# Reading Mutations in a Minibinder Against a Nannocystis Oxidoreductase

The target is a molybdopterin-dependent oxidoreductase from Nannocystis sp., and the sequence used here may be a single domain of it.

Target sequence: MFVRRRPRHAALLAGLLACSLVGACAGDGPPARVELQLADGAHTLTREQLAELPELSVTYKDRNYTGVRLRDLLAAQRQELTALVATAVDGYSQELSIEAVARDDAMLAYAVDGGHLTAADGPLRLVVPSSPGLSVKQLVRLARP

Starting minibinder, 69 residues: DAIREILEEIRDDEDASGVRRAAQKLERAARRARSGRARRRVRRLRREVRRLIREYFRRKGLRPRAALV

A model of the two together, with the target as the first chain:
Amino acid sequence: MFVRRRPRHAALLAGLLACSLVGACAGDGPPARVELQLADGAHTLTREQLAELPELSVTYKDRNYTGVRLRDLLAAQRQELTALVATAVDGYSQELSIEAVARDDAMLAYAVDGGHLTAADGPLRLVVPSSPGLSVKQLVRLARP
Amino acid sequence: DAIREILEEIRDDEDASGVRRAAQKLERAARRARSGRARRRVRRLRREVRRLIREYFRRKGLRPRAALV
């Protein structure tokens, strides 16, 4: 077996022990990951994996949210556009029609104003500025109905 | 149902999120209630939802629907 890529450089980026100590202040809520339950099964994406997808930034209530458009998230999972149910850590759920999922401003947000979301909102959040009642704070799951 | 009608009326207001969260908890509990303990929990959750609705309208400077008064 041959290891072609050594993750030692990534460990230097991730490891620095100072990052672990700082992270304790940010980590009182659910982990920064979302479970996807789509036609081909279930799997989880981390904040870091979400940030590898095409980035969207929108201004909403005077804050700049950064995340991934829901349509682009589904495309990255090789899934057709579909209605979704968004679920928060406390079991709150919000149905998203296929029209809502397709909106240009419907996004899974992982950052606000260049930093992490607050514990009350994050670490991940659904933001739909054109239909604010669809927003889901502390998002942990997106699933087909 | 007055609660359901009010929830529909305020559905697009993000500031009603706490009310919606409590209402869903109530709905799930009501669907599953089979025992006296479970029914008592449903009654407590219903009172909490009504309290949160009144608090929402008070914070907005609005009068709640008559069915809650």
């Amino acid at each position: 077996m041959f290891v072609r890529r050594r993750p030692r450089h990534a460990a230097l980026l991730a490891g620095l022990l100072a990052c672990s100590l700082v992270g304790a202040c940010a980590g009182d809520g659910p982990p920064a990951r979302v479970e996807l339950q789509l036609a081909d099964g279930a799997h989880t994406l981390t904040r870091e994996q979400l940030a590898e997808l095409p980035e969207l930034s929108v201004t909403y209530k005077d804050r700049n949210y950064t995340g991934v458009r829901l349509r682009d998230l589904l495309a990255a999972q090789r899934q057709e556009l579909t209605a979704l149910v968004a679920t928060a850590v406390d079991g709150y759920s919000q149905e998203l029609s296929i029209e809502a999922v397709a909106r240009d401003d419907a996004m899974l947000a992982y950052a606000v104003d260049g930093g992490h979301l607050t514990a009350a909102d994050g670490p991940l959040r659904l933001v739909v500025p054109s239909s604010p009642g669809l927003s889901v704070k502390q998002l942990v799951r997106l699933a087909r109905p | 149902d007055a609660i359901r009608e009010i929830l529909e009326e305020i559905r697009d207001d993000e500031d009603a999120s706490g009310v919606r969260r409590a209402a869903q908890k109530l709905e799930r509990a009501a669907r599953r209630a089979r025992s006296g303990r479970a029914r008592r929990r449903v009654r407590r959750l219903r009172r909490e939802v009504r309290r949160l609705i009144r608090e929402y309208f008070r914070r907005k400077g609005l009068r709640p629907r008559a069915a809650l008064v």

The site combines strand residues Y60, Y92, S93 and R125, loop residues K61, D90 and S135 to Q138, and helical P132 and G133. The binder meets it with its second helix and the preceding loop. All structures and effects below are model predictions, and none has been tested by experiment.

Each variant is built on the parent sequence, meaning the best design so far, and compared with it. Mutations always refer to the binder.

## 1. R63P

R63 lies in a loop near the binder's C-terminus and has no lasting contact with the target. The predicted effect of R63P on binding is negative. The variant has no reliable binding pose. Proline may restrict the loop unfavorably, but the contacts offer no explanation. The parent stays.

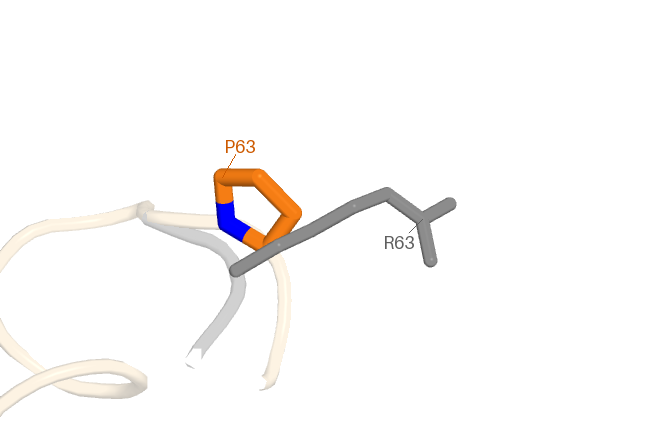
R63P is overlaid on the parent's pose, with the old side chain gray, the new one orange, and no target residue (blue in these close-ups) near enough to draw. Only one of the repeated predictions is pictured each time, with dashes for its possible hydrogen bonds; the text counts only contacts that most of the models share.

## 2. R21W and Q24L

Both positions are on helix 2 and rest against the target's Y92. R21 also forms a salt bridge with target D90, and Q24 hydrogen-bonds to the backbone of target S93. Together, R21W and Q24L leave a weaker predicted binder, and neither is kept. The model cannot place it with confidence. Losing the charge and the amide plausibly costs more than hydrophobic side chains recover, though their separate effects are unknown here.

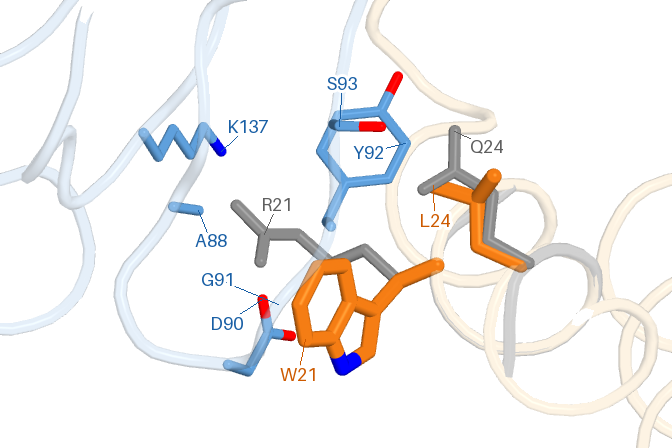
R21W and Q24L are overlaid on the parent's pose beside target D90, Y92, S93 and K137.

## 3. L62R

L62, in the C-terminal loop, makes no sustained contact with the target. Predicted affinity after L62R stands above the parent's, so this variant becomes the parent sequence. The arginine finds no partner either. It may suit a solvent-exposed loop better than leucine, but the interface does not account for the gain.

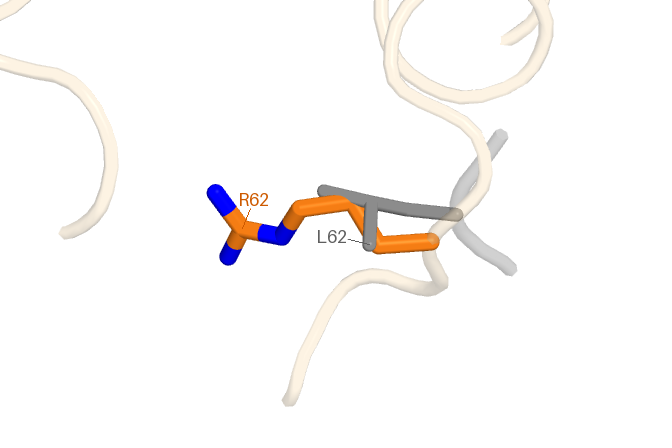
L62R is shown with no target residue close enough to draw.

## 4. D15E

D15, early in helix 2, forms a salt bridge with target K61. With D15E, modelled binding suffers badly, and the mutation is dropped. No dependable pose emerges. Glutamate keeps the charge but adds a methylene, which suggests that this position needs aspartate's shorter reach.

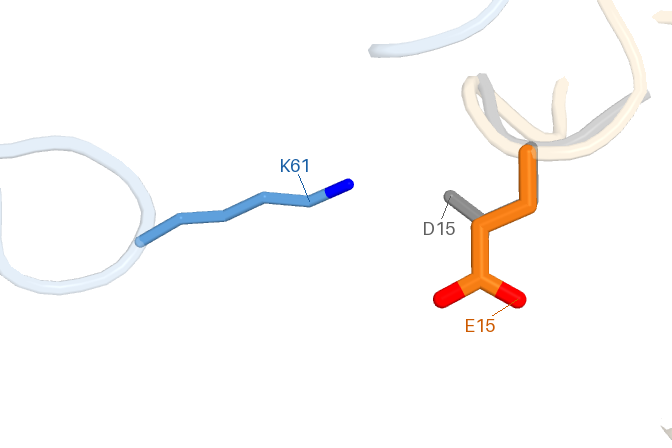
D15E is overlaid on the parent's pose next to target K61.

## 5. R41E and V42A

These neighbors on helix 3 have no regular contact with the target. The computed effect of R41E with V42A is positive, and both join L62R in the parent sequence. Neither new residue engages the target, and a hydrogen bond that the previous parent makes from R21 to the backbone of target K137 disappears.

The benefit may lie within the binder: glutamate could ease repulsion in an arginine-rich stretch, and alanine favors helices more than valine does. Neither mutation can be credited alone.

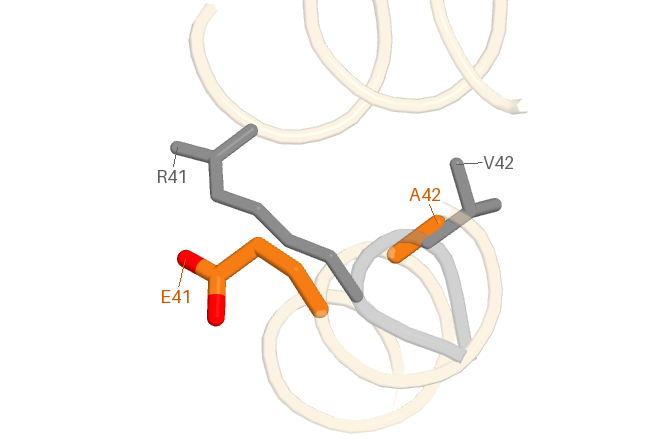
R41E and V42A are shown with no target residue within drawing range.

## 6. D13N

D13, in the loop before helix 2, only grazes target G133. D13N leaves a much weaker binder in the prediction and is discarded. Asparagine grazes G133 just as lightly, but the salt bridge between binder D15 and target K61 is lost. The charge on D13 may help position the start of the helix, or add to the attraction toward this basic patch.

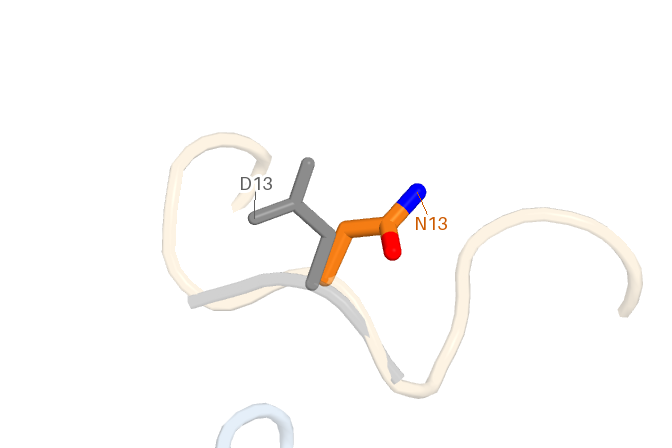
D13N is shown without any target residue near enough to include.

## 7. Q24R

Q24 lies against target Y92 and hydrogen-bonds to the S93 backbone. Expected affinity after Q24R falls far below the parent's, so glutamine stays. The variant's placement is uncertain. Arginine can donate hydrogen bonds, but it is longer and charged, and probably cannot reproduce the amide's fit against the strand.

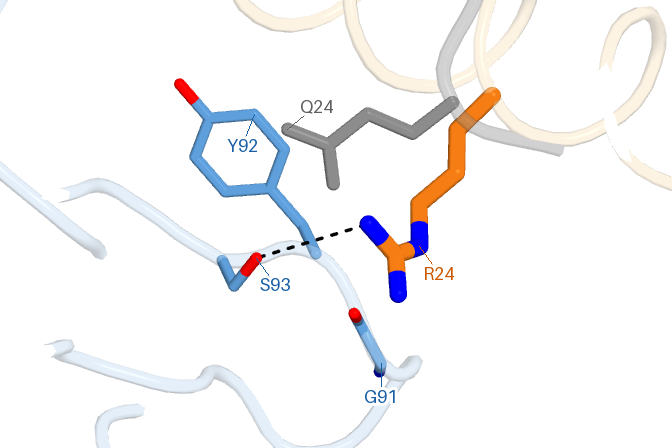
Q24R is shown with target G91, Y92 and S93.

## 8. Q24K

Lysine now replaces the same glutamine, the partner of target Y92 and S93. Predicted binding suffers severely with Q24K, which is not retained. Again the pose is unreliable. Lysine is slimmer than arginine, so the bulk of a guanidinium group is unlikely to be the whole problem. Both lack the neutral amide.

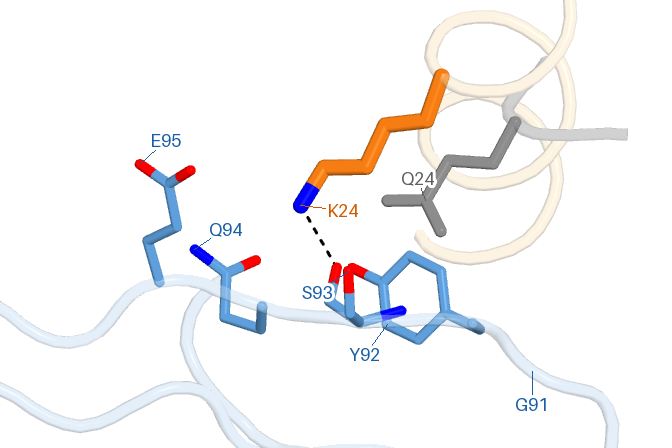
Q24K is shown with the target stretch from G91 to E95.

## 9. D12Y

Loop residue D12 makes a backbone-to-backbone hydrogen bond with target G133. The modelled effect of D12Y is strongly negative, and the parent is unchanged. Tyrosine preserves that bond, so the contacts do not explain the loss. As with D13N, a negative charge leaves the loop, which may matter, as may the ring's bulk.

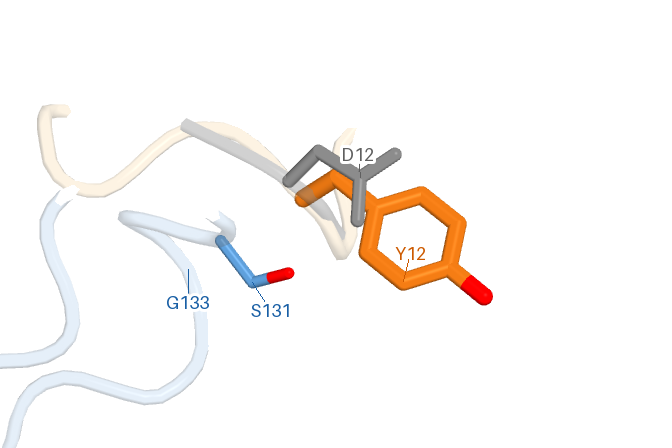
D12Y is shown beside target S131 and G133.

## 10. Q24L

Q24L now appears alone, replacing the residue that touches target Y92 and bonds to S93. It leaves a far weaker predicted binder and is set aside. No convincing pose is found. Leucine is uncharged and close to glutamine in size, but its side chain cannot hydrogen-bond. Alongside Q24R and Q24K, this points to a need for the amide itself.

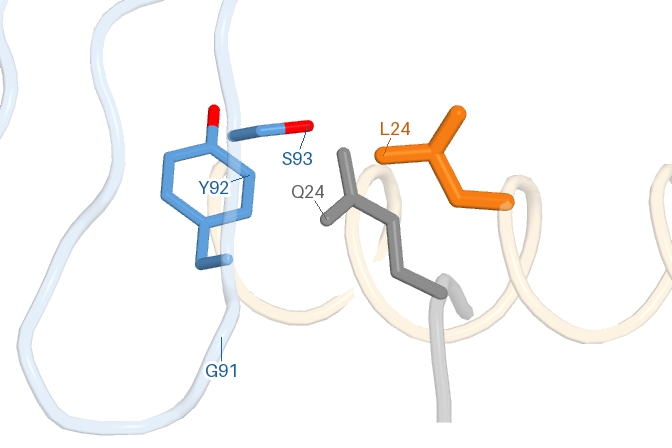
Q24L is shown with target G91, Y92 and S93.

## 11. D15E and R21S

D15 pairs with target K61, while R21 pairs with target D90 and leans on Y92. Computed affinity after D15E and R21S stands well below the parent's, and both are rejected. The model finds no trustworthy arrangement. Serine is too short and lacks the charge to replace arginine, but D15E is already very costly alone, so this variant says little about position 21.

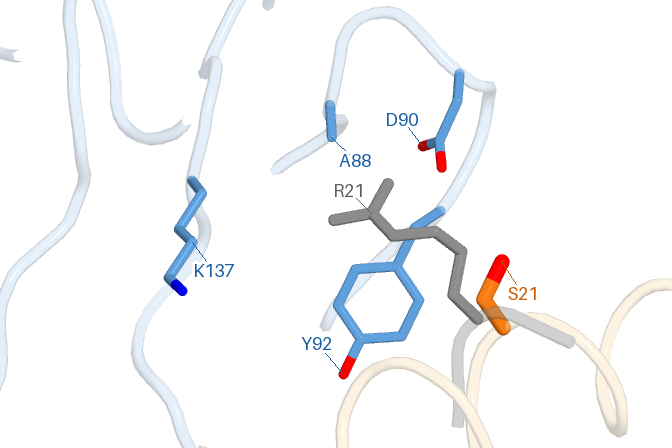
R21S is shown with target A88, D90, Y92 and K137.

## 12. R11L and R20H

Loop residue R11 just brushes target G133, while R20 on helix 2 both packs against and hydrogen-bonds to target Y92. With R11L and R20H, predicted binding deteriorates sharply, and neither is carried forward. The docking is uncertain. Histidine may be too short to maintain the Y92 contacts, although a cost from R11L cannot be excluded.

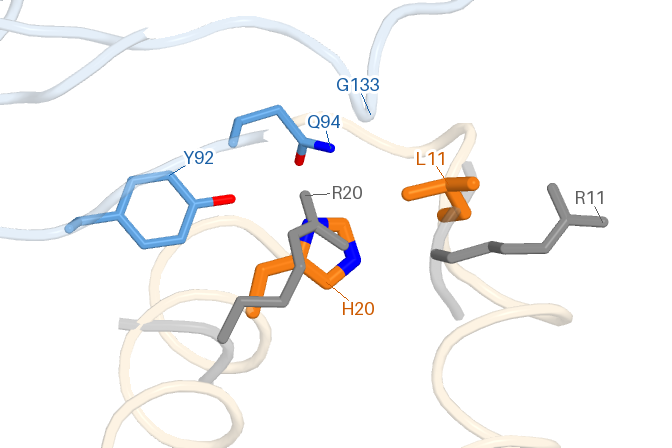
R11L and R20H are shown with target Y92, Q94 and G133.

## 13. D12E and Q24H

D12 bonds through its backbone to target G133, and Q24 engages target Y92 and S93. The expected effect of D12E with Q24H is heavily negative, so the parent stands. No well-defined pose results. A rigid imidazole may be another poor substitute for glutamine's amide, but the lengthened acid at position 12 could also contribute.

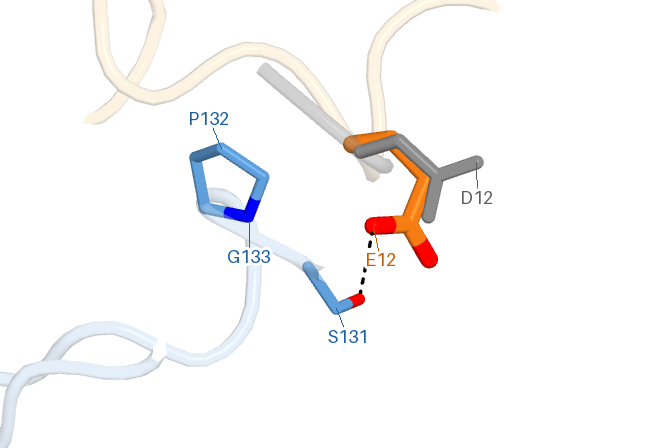
D12E is shown near target S131, P132 and G133.

## 14. E14S

E14, at the start of helix 2, forms salt bridges with target K61 and R125. It also hydrogen-bonds to target Y60 and S135 and packs against both, as well as P132. E14S leaves a much poorer binder in the model and is not kept. The variant has no secure pose. Serine presumably lacks both the reach and the charge to hold this network together.

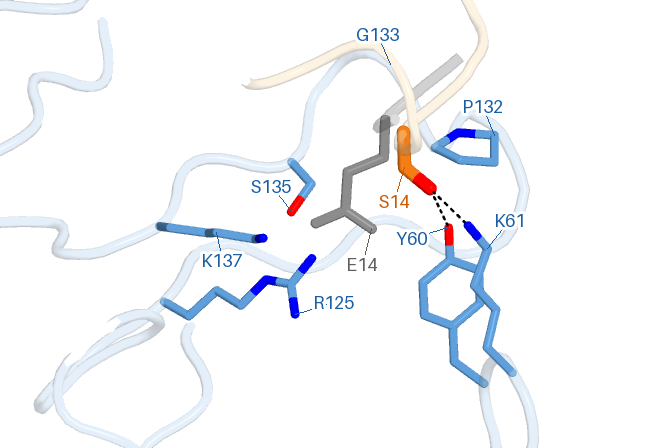
E14S is shown among target Y60, K61, R125, P132, G133, S135 and K137.

## 15. S17Q

S17 sits on helix 2, between E14 and R20, without a consistent target contact. Predicted affinity after S17Q stands far above the parent's, and this variant becomes the parent sequence.

Glutamine packs against target Y92 and hydrogen-bonds to S135 and to the backbone of both S135 and K137. Binder R21 regains its bond to the K137 backbone, while E14 gives up its bond to S135. The longer side chain appears to span a gap that serine leaves open. Its amide can both donate and accept hydrogen bonds, which suits a loop with exposed backbone groups.

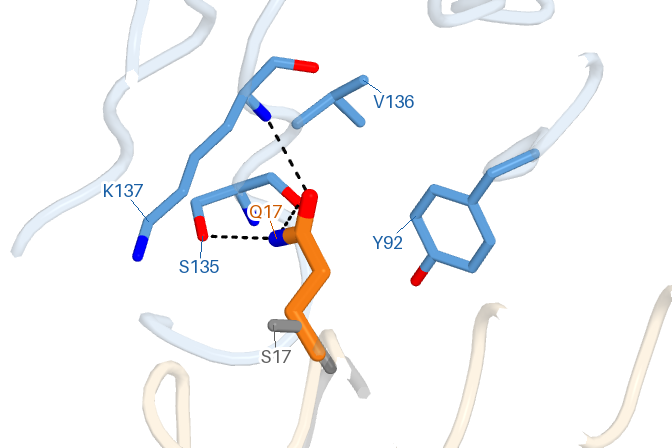
S17Q is shown with target Y92, S135, V136 and K137.

## 16. R11K

R11 has only a glancing contact with target G133. Modelled binding is essentially unaffected by R11K, and the parent keeps arginine. Lysine touches G133 just as faintly, suggesting that either long, basic side chain serves at this edge of the interface.

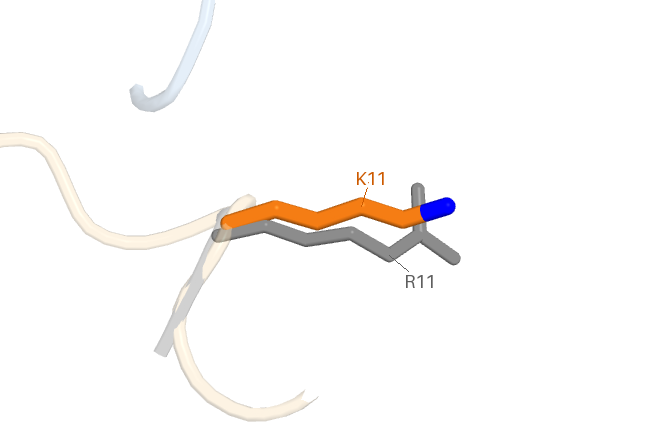
R11K is shown with no target residue close enough to appear.

## 17. A67P

A67, in the C-terminal loop, has no persistent contact with the target. The predicted effect of A67P is neutral, so it is not adopted. Proline makes no lasting contact either. Unlike position 63, this spot seems to tolerate a constrained backbone, perhaps because it is so near the chain's end.

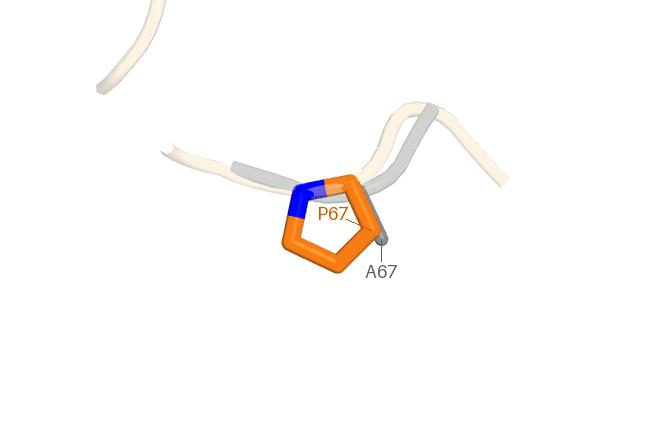
A67P is shown with no target residue in drawing range.

## What this target wants from a binder

The best design comes from variant 15 and carries S17Q, R41E, V42A and L62R. Its interface is modelled with confidence, and it is predicted to bind far better than the starting design.

Final sequence: DAIREILEEIRDDEDAQGVRRAAQKLERAARRARSGRARREARRLRREVRRLIREYFRRKGRRPRAALV

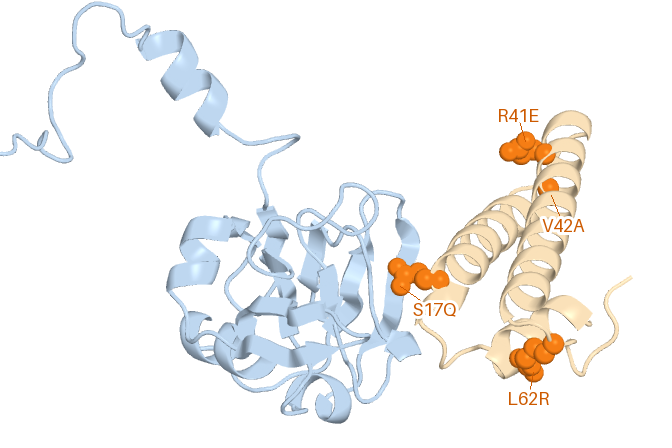
The final complex shows the target in pale blue, the binder in pale orange, and side chains that differ from the start as orange spheres.

The predictions favor an acidic start to helix 2, facing the target's K61 and R125. Binder position 14 calls for glutamate, which reaches both of these and Y60, and position 15 for the shorter aspartate, paired with K61. In the preceding loop, aspartate is preferred to tyrosine at 12, where the backbone bonds to target G133, and to asparagine at 13.

Farther along the helix, the predictions favor long polar side chains gathered around target Y92. Glutamine at 17 links that ring to the S135–K137 loop, and glutamine at 24 links it to the S93 backbone. R20 bonds to Y92, and R21 reaches target D90 and K137. Keeping these arginines is sensible, although neither is mutated alone.

The changes to avoid, on these predictions, are shortening E14, lengthening D15, removing the loop's acidic residues, putting a basic or hydrophobic residue in place of Q24, and placing proline at 63. Changes away from the site can help, but the interface rests on matched charges and polar side chains of suitable length.